How does an antibody hold a surface that changes character every few residues? The site here, on the fimbrial protein of Enterobacter cancerogenus, mixes greasy side chains, acids, a base and stretches of very small residues that offer little to grip. A binder has to match each patch with the right kind of side chain. All structures and outcomes below are computed predictions; no assay has tested them.

Target, fimbrial protein: MGEVVFPEMAAPDLMLRGQSARAKLVISLKDCSGPTLKNGLRVTFSGSEEQALPGFLALDSGSTASGFAIGLETLAGTQVMFNRPAGATFALNPGSNELILNAWLQTVSGTRVMPGTFIATATATFEYL

Starting antibody, heavy chain variable domain (HC) and light chain variable domain (LC): VH: QVQLQQSRAELARPGASVKMSCKASGYGSTRYFLQWVKQRPGQALEWIGYIVIKYGVTKNNQKFKDKATLTADKSSSTAYMQLSSLTSDDSAVYYCARTGKKDEYWGQGTTLTVSS VL: DIVLTQSPAILSVTPGDSVSLSCRASQSIYDFVHWYQQRSHESPRLLITYASNLQSGIPSRFSGNGSGTDFTLNINSVETEDFGMYFCQQILSYPFTFGGGTKLEIK

Modelled complex:
Amino acid sequence: MGEVVFPEMAAPDLMLRGQSARAKLVISLKDCSGPTLKNGLRVTFSGSEEQALPGFLALDSGSTASGFAIGLETLAGTQVMFNRPAGATFALNPGSNELILNAWLQTVSGTRVMPGTFIATATATFEYL
Amino acid sequence: QVQLQQSRAELARPGASVKMSCKASGYGSTRYFLQWVKQRPGQALEWIGYIVIKYGVTKNNQKFKDKATLTADKSSSTAYMQLSSLTSDDSAVYYCARTGKKDEYWGQGTTLTVSS
Amino acid sequence: DIVLTQSPAILSVTPGDSVSLSCRASQSIYDFVHWYQQRSHESPRLLITYASNLQSGIPSRFSGNGSGTDFTLNINSVETEDFGMYFCQQILSYPFTFGGGTKLEIK
């Protein structure tokens, strides 16, 4: 299970800027083997989708913060939408691999950002191509 | 029905460690942020940190980084706080509390007395 | 850390008096403050969220106001059950610090 820790950011700053700084999501794969790994890997993400922001991950109900949702993108800046079959594609090397994505907090337009605690969860599904 | 049941009062010697518990009941209770708060007799509340039982995710007040360790057992819906290297300053009532957007629930508190 | 300074430390009043309790922050916390009541030998009880939002089940004689650095908890016509400690807490940034408290006691 991977964990993303966002840098602390005051609610007014997030509201003013609309987006947080990016935080890395690192997925570690071990024991990748075989000469045929060159076809790559697709990773898709599923979870509770934010109604006001299609393709963004909603905060879990235990959260006290509100007014934003979680976005994912590749290192090239291409958004990886939650609950969509496209996902992200990675090249693999034999042995250990680290799959890296950027996550950020995205404000919902017209909604005040309320500070507090938050967590959001998603399921990553892996498919060799 | 949400309940936070804390473990019994503790008596400990300086230099020892104690581990107290907070059992959360009610549907979905393991997904909430469970706060730990210290209160010395006649004094203000101090925020220690939180844990989310389901995921084991924690955040500690830097003041308590080397004093308090927050853990959880998901299968029993129980959060734990271990206090180490006890001194008389650790004598206090320790509360767990579940925070939500519209409601808040507090445990009854666990009293720790550290004496020689 | 954001410091919350509550004043007065002790407020002695007669039932029926109206009082105001002050909480002052070391930096702007906008309206991101909660107020708690704690009667003797009890767990804290949440009264007000976000400076002014009265919690369900709390008597309407309680109210809160303020923004920025200065916040006030008001109790209109104090009742005997209101005596005890009152704490403010900031929820803008970690650690979510508390004020030192105001003891409301009978004169």
């Amino acid at each position: 299970m991977g964990e993303v820790v966002f840098p602390e950011m005051a609610a007014p700053d997030l509201m003013l800027r609309g987006q947080s700084a990016r935080a890395k999501l690192v997925i570690s794969l071990k024991d990748c083997s075989g000469p045929t790994l060159k076809n790559g890997l697709r990773v898709t993400f599923s979870g509770s989708e934010e109604q006001a922001l299609p393709g963004f991950l909603a905060l879990d109900s235990g959260s006290t913060a509100s007014g934003f949702a979680i976005g994912l993108e590749t290192l090239a800046g291409t958004q990886v939408m939650f609950n969509r079959p496209a996902g992200a594609t990675f090249a693999l090397n034999p042995g250990s691999n680290e799959l890296i994505l950027n996550a950020w907090l995205q404000t919902v337009s017209g909604t005040r950002v309320m500070p507090g605690t938050f967590i959001a969860t998603a399921t990553a599904t892996f498919e060799y191509l | 029905q949400v309940q936070l049941q804390q473990s019994r009062a503790e008596l400990a010697r300086p230099g020892a460690s104690v581990k107290m518990s907070c059992k959360a009941s009610g549907y979905g209770s393991t997904r909430y942020f469970l706060q730990w708060v210290k209160q010395r007799p006649g004094q203000a509340l101090e925020w220690i940190g939180y844990i989310v039982i389901k995921y084991g995710v924690t955040k500690n007040n830097q003041k308590f980084k080397d004093k308090a360790t927050l853990t959880a057992d998901k299968s029993s819906s129980t959060a734990y706080m271990q206090l180490s290297s006890l001194t008389s300053d650790d004598s206090a009532v320790y509360y767990c509390a579940r925070t939500g957007k519209k409601d808040e629930y507090w445990g009854q508190g666990t009293t720790l007395t550290v004496s020689s | 850390d954001i410091v919350l300074t509550q004043s007065p430390a002790i407020l002695s009043v007669t039932p029926g008096d109206s009082v105001s309790l002050s909480c002052r922050a070391s930096q702007s916390i906008y309206d991101f403050v909660h107020w708690y009541q704690q009667r003797s030998h009890e767990s804290p009880r949440l009264l007000i969220t976000y400076a002014s939002n009265l919690q369900s089940g709390i008597p309407s004689r309680f109210s809160g106001n303020g923004s920025g650095t200065d916040f006030t908890l008001n109790i209109n016509s104090v009742e005997t059950e209101d005596f005890g400690m009152y704490f403010c807490q900031q929820i803008l940034s970690y650690p979510f610090t508390f004020g030192g408290g105001t003891k409301l006691e009978i004169k």

Numbering runs sequentially along each chain. On the target, the acids are E3, E8 and D60, the base is R112, and V5, M114, P115, F118 and I119 supply greasy surface. G62, S63 and T64 form a loop of small residues. The starting design is the first template, and each candidate is compared with the best design so far.

## HC R31 and LC L92

What happens when CDR-H1 takes R31→H in the HC and CDR-L3 takes L92→I in the LC? The candidate is predicted to bind more weakly, so the template stays. HC R31 only grazes target D60 and G62, and LC L92 lightly touches A10, A11, P12 and P115. The model gives no reliable placement for either new side chain. Histidine carries a weaker positive charge than arginine, which may matter near D60, but the pair cannot be separated.

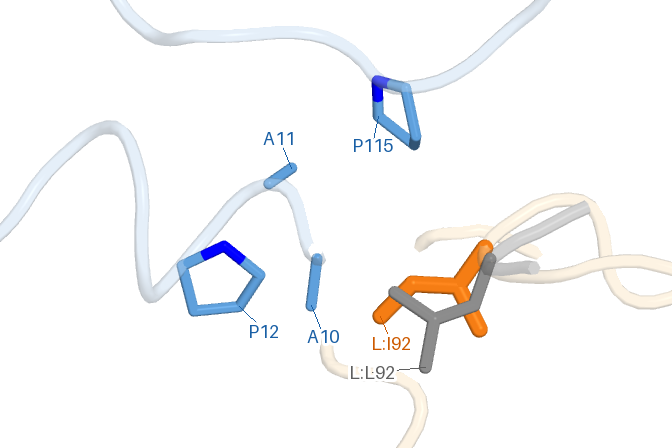
LC L92→I beside target A10, A11, P12 and P115, with the old side chain in gray, the new one in orange and the target in blue. The close-ups each come from a single predicted structure, whose polar contacts are dashed; the text follows the consensus of the predictions, so the two can differ.

## HC K54 and LC Y94

Can CDR-H2 take K54→R in the HC while CDR-L3 takes Y94→M in the LC? This candidate is superior by the score, and both substitutions enter the template. HC position 54 has no lasting target contact before or after. LC Y94 packs against target E8 and T117; M94 instead makes a hydrogen bond to E8 through its own backbone. Elsewhere, HC K101 gains packing on S63, while LC Y50 loses its hydrogen bond to the backbone of P115. These mixed changes do not clearly explain the gain.

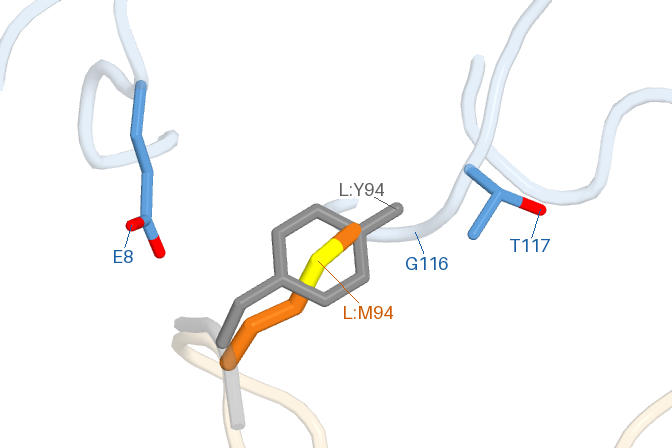
LC Y94→M near target E8, G116 and T117.

## HC F33 and HC K101

Would a larger ring at F33→W in CDR-H1, together with a reversed charge at K101→E in CDR-H3, suit the target? By the model, this HC pair is much less likely to bind, and the template is kept. F33 packs on target G62, T117, F118 and I119, while K101 packs on S63 and T64 and hydrogen-bonds to the backbone of S63. Neither replacement settles into a dependable pose. Tryptophan may simply be too big for the space F33 fills, though the charge reversal could share the blame.

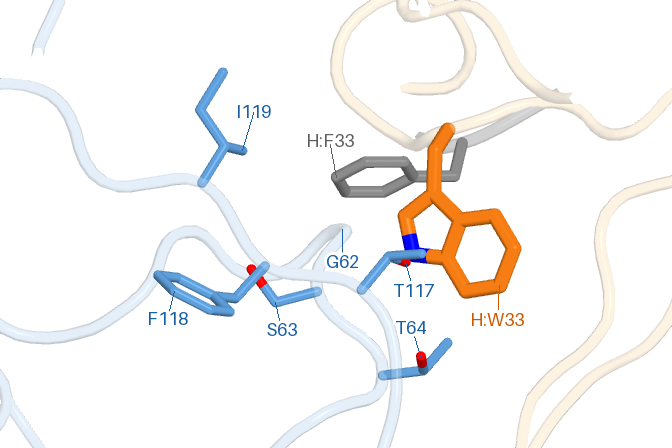
HC F33→W, laid onto the earlier design's pose, with target G62, S63, T64, T117, F118 and I119.

## LC Y30 and LC F32

Can CDR-L1 give up both its rings, with Y30→V and F32→D in the LC? A large predicted loss follows, and neither substitution is kept. In the template, Y30 packs on target P12, and F32 covers P12, R112, M114 and P115. The model cannot place the new side chains with confidence. A charged aspartate is probably a poor partner for greasy M114 and P115, but Y30→V may contribute too.

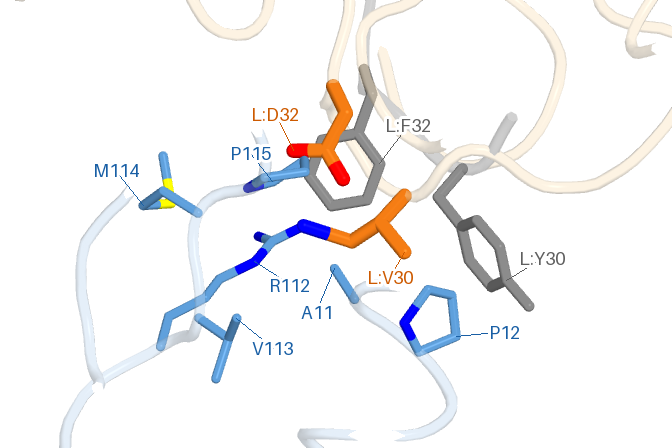
LC Y30→V and F32→D facing target A11, P12, R112, V113, M114 and P115.

## HC Y55 and HC V57

In CDR-H2 of the HC, what do Y55→R and V57→I do together? The candidate is inferior by the score, and the template carries on unchanged. Y55 rests on target I119 and T121; V57 makes slight contact with E3 and I119. Their replacements have no well-defined position in the model. Trading a ring for a charged chain beside greasy I119 is a plausible cost, although V57→I is untested alone.

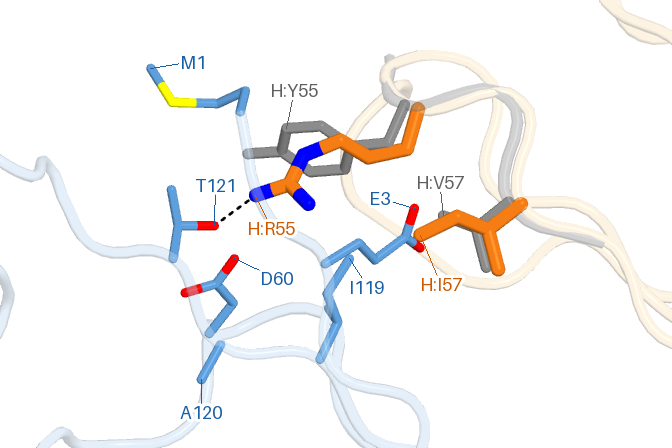
HC Y55→R and V57→I near target M1, E3, D60, I119, A120 and T121.

## HC Y32 and HC G100

The HC faces the target's small-residue loop with Y32 in CDR-H1 and G100 in CDR-H3. How does it fare with Y32→E and G100→R? It is predicted to bind far more weakly, so both are dropped. Y32 lays its ring on target G62, and G100 just reaches T64. No firm pose emerges for E32 or R100. The lost ring may hurt, as may the bulk added where glycine has no side chain; this pair cannot say which matters more.

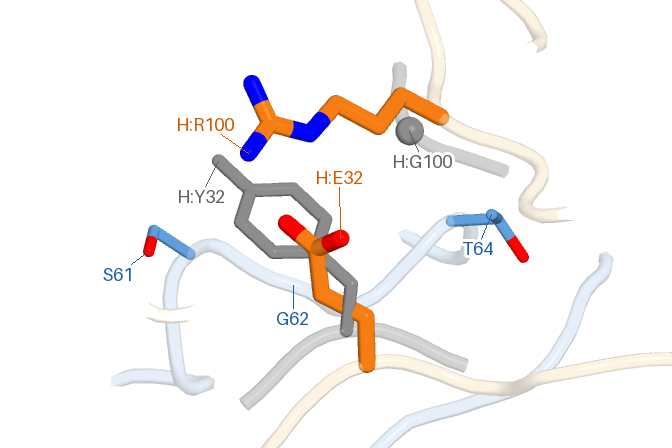
HC Y32→E and G100→R beside target S61, G62 and T64.

## HC G100 and LC D31

Now G100→N in CDR-H3 of the HC is joined by D31→F in CDR-L1 of the LC. Does a ring serve where an acid stood? The model says this candidate is much less likely to bind, and the template remains. LC D31 forms a salt bridge with target R112, while HC G100 only skims T64. The new contacts cannot be read with any confidence. Phenylalanine has no charge to pair with R112, which is a likely part of the loss, with G100→N a possible second part.

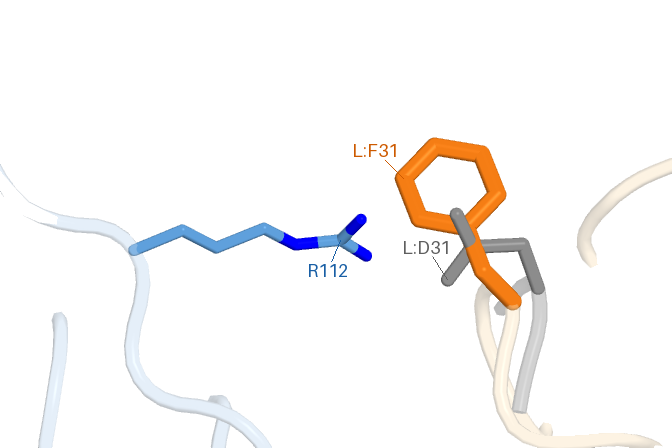
LC D31→F, laid onto the earlier design's pose, with target R112.

## LC F32 and LC F96

What if the LC takes a greasy but ringless side chain at F32→L in CDR-L1, and a hydroxyl at F96→Y in CDR-L3? The score barely moves: the candidate is about level with the template, which is retained. L32 still packs on target P115 but gives up P12, R112 and M114. Y96 lightly touches G116 and T117, where F96 touched only T117. LC Y30 and L92 lose their packing on P12, while HC R54 gains a salt bridge with E3 and HC Y55 gains packing on V5. Those gains may offset the losses.

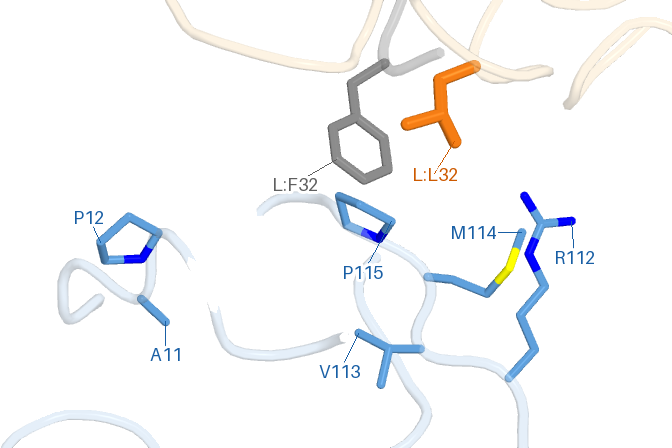
LC F32→L facing target A11, P12, R112, V113, M114 and P115.

## LC D31 and LC F96

Does a longer acid at D31→E in CDR-L1 work alongside a charged F96→K in CDR-L3, both in the LC? This candidate is predicted to bind more tightly, and both changes join the template. E31 keeps the salt bridge with target R112, as expected of a side chain with the same charge. F96 had only a slight contact with T117, and K96 has no lasting one. LC F32 loses its packing on R112. The contacts show what is preserved better than they show where the gain arises.

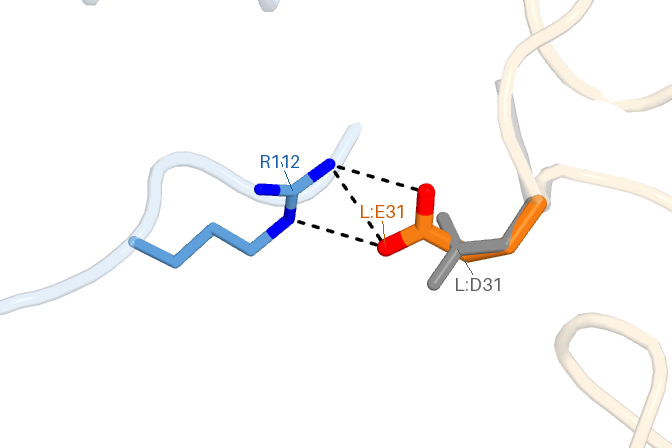
LC D31→E with target R112.

## HC Y32 and LC F32

Two rings change here: Y32→V in CDR-H1 of the HC and F32→Y in CDR-L1 of the LC. Is either change gentle enough? Together they bring a large predicted loss, and the template holds. HC Y32 packs on target G62; LC F32 packs on M114 and P115. The model commits to no position for V32 or Y32. Valine lacks the ring that covers G62, while tyrosine puts a polar hydroxyl near a greasy patch, so either could be at fault.

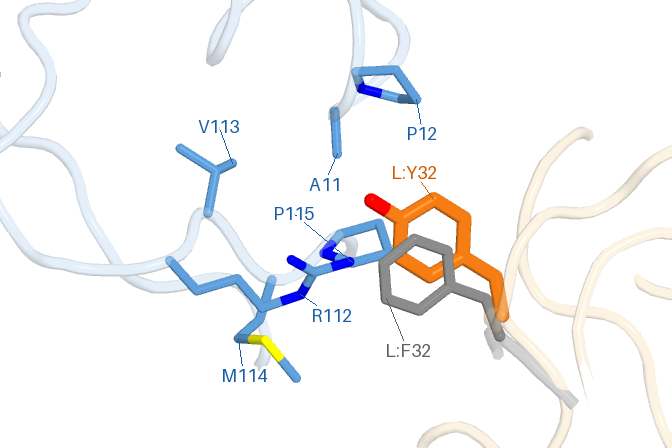
LC F32→Y facing target A11, P12, R112, V113, M114 and P115.

## HC G100 and LC I91

Could an aromatic side chain at G100→Y in CDR-H3 of the HC help, with a slight trim at I91→V in CDR-L3 of the LC? The candidate is far inferior by the score and is set aside. HC G100 makes faint contact with target T64, and LC I91 with P115. Neither new side chain is placed convincingly. The large ring added at a glycine is the bigger change in size and so the likelier problem, but that remains an inference.

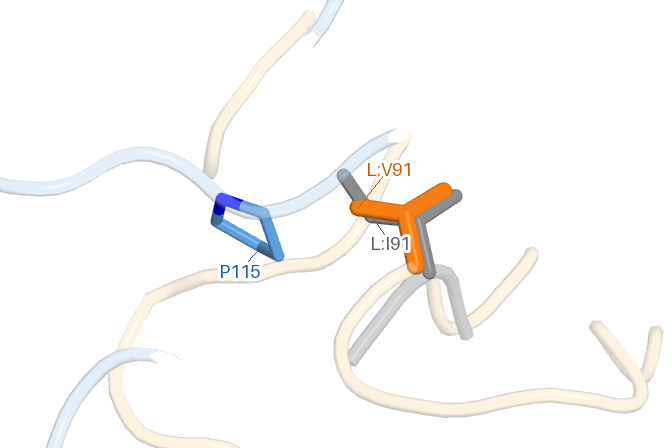
LC I91→V beside target P115.

## HC Y32 and LC Y30

How do Y32→R in CDR-H1 of the HC and Y30→V in CDR-L1 of the LC perform as a pair? They are predicted to bind much more weakly, so the template does not change. R32 still packs on target G62, as Y32 did. On the LC, Y30 loses its packing on P12, and V30 only brushes R112. One lost contact hardly accounts for so large a drop, so the contacts leave much of it unexplained.

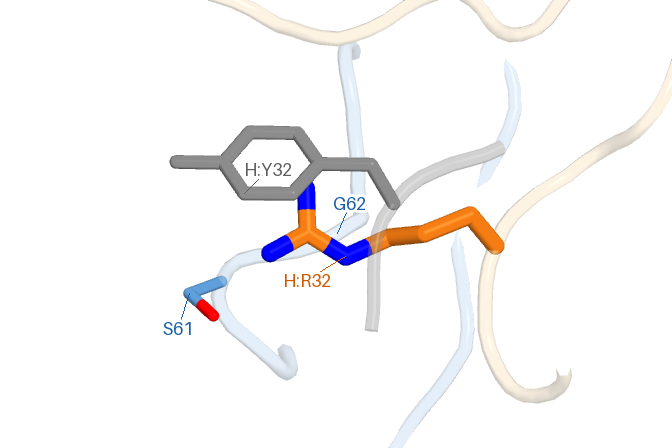
HC Y32→R beside target S61 and G62.

## HC K59 and LC Y30

Can K59→R in CDR-H2 of the HC find a partner while CDR-L1 of the LC takes Y30→K? The model rates this candidate more likely to bind, and it becomes the template. HC K59 had no steady target contact; R59 forms a salt bridge with target E8. HC Y50 now packs on and hydrogen-bonds to E8, and HC R54 forms a salt bridge with E3. The LC pays a little: Y30 and L92 lose their packing on P12, and K30 only grazes M15. Opposite charges meeting at E8 and E3 plausibly support the gain.

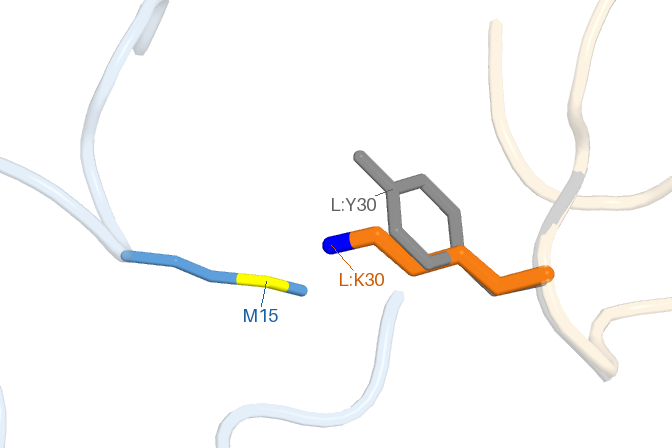
LC Y30→K near target M15, with the old binder laid onto the new pose.

## HC T99 and LC F32

What follows from adding charge twice, with T99→D in CDR-H3 of the HC and F32→K in CDR-L1 of the LC? By the model, binding becomes far less likely, and neither substitution is adopted. HC T99 lightly touches target G62 and T64; LC F32 packs on M114 and P115. The predicted positions of D99 and K32 are too uncertain to interpret. A charged lysine is a poor match for a greasy patch, though T99→D may also do harm.

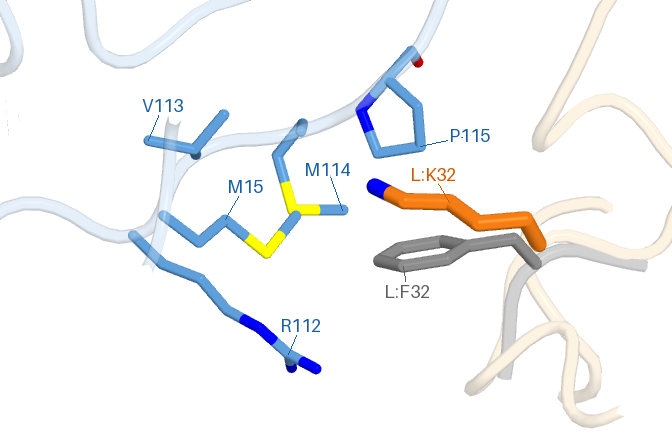
LC F32→K, laid onto the earlier design's pose, with target M15, R112, V113, M114 and P115.

## HC K101 and LC L92

Is arginine a useful exchange at K101→R in CDR-H3 of the HC, with L92→N in CDR-L3 of the LC? There is a predicted gain, and both substitutions enter the template. HC R101 keeps the packing on target S63 and T64 and adds hydrogen bonds to the backbone of S63 and A65. LC L92 had only a slight touch on P115, and N92 has no steady contact. LC Y50 regains its hydrogen bond to the backbone of P115. Arginine's greater capacity for hydrogen bonding probably helps.

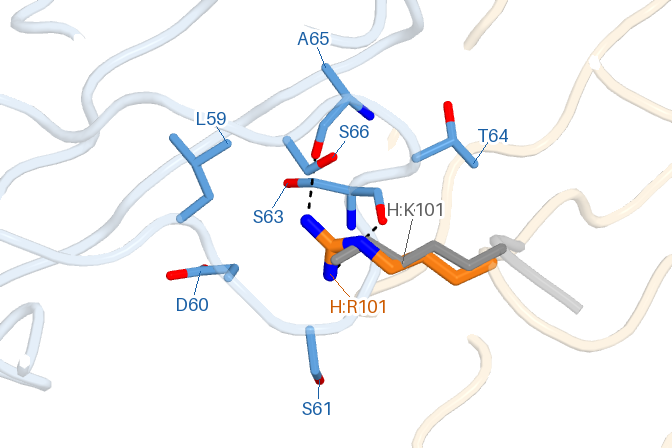
HC K101→R among target L59, D60, S61, S63, T64, A65 and S66.

## HC F33 and HC R101

Last, the HC takes F33→Y in CDR-H1 and R101→S in CDR-H3. Can it spare a purely greasy ring and a long charged chain? The answer is a large predicted loss, and the template stands. F33 packs on target G62, T117, F118 and I119; R101 holds S63, T64 and A65. The model offers no trustworthy view of Y33 or S101. Serine is too short to replace arginine's reach, while the added hydroxyl at 33 may also be unwelcome.

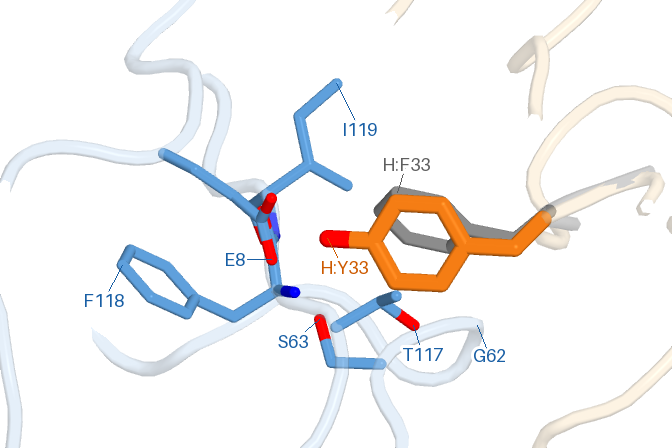
HC F33→Y, laid onto the earlier design's pose, with target E8, G62, S63, T117, F118 and I119.

## The final design

The best design is the template after HC K101→R and LC L92→N. It also carries HC K54→R and K59→R, and LC Y30→K, D31→E, Y94→M and F96→K. It is predicted to bind far more tightly than the starting antibody.

Final antibody, HC and LC: VH: QVQLQQSRAELARPGASVKMSCKASGYGSTRYFLQWVKQRPGQALEWIGYIVIRYGVTRNNQKFKDKATLTADKSSSTAYMQLSSLTSDDSAVYYCARTGRKDEYWGQGTTLTVSS VL: DIVLTQSPAILSVTPGDSVSLSCRASQSIKEFVHWYQQRSHESPRLLITYASNLQSGIPSRFSGNGSGTDFTLNINSVETEDFGMYFCQQINSMPKTFGGGTKLEIK

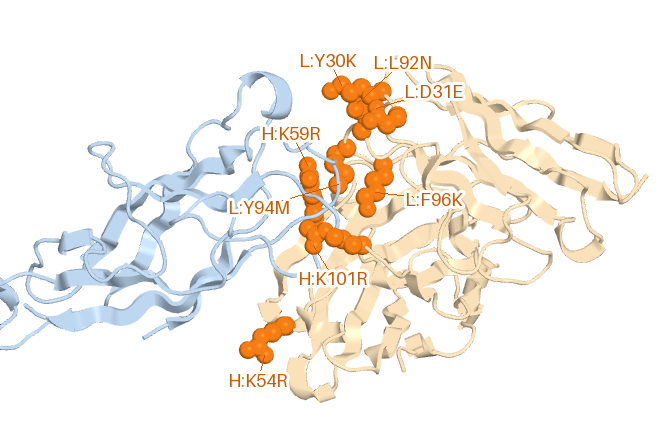
The whole final complex, with the target in pale blue, the binder in pale orange and the side chains that differ from the start as orange spheres.

## What this target wants from a binder

The predictions favor a greasy ring at HC 33, against G62, T117, F118 and I119. Both alternatives, W and Y, fall far behind, though each came with a change at HC 101. They also favor tyrosine at HC 32, since E, V and R all do badly in company, and glycine at HC 100, where R, N and Y share the same fate.

For the target's acids, positive chains in CDR-H2 look useful: in the final model, HC R59 pairs with E8 and HC R54 with E3. HC Y55 is best left as a ring beside I119. At HC 101, a long positive chain is favored for the small-residue loop, and an acid or a short serine is best avoided.

On the LC, position 31 calls for an acid facing R112. Position 32 calls for a greasy side chain over M114 and P115: leucine roughly holds its own, whereas D, K and Y appear in candidates that lose heavily. LC 30, 92, 94 and 96 seem more tolerant, having accepted K, N, M and K within improved pairs. Because every candidate changes two positions at once, these are leanings to test one at a time, not settled rules.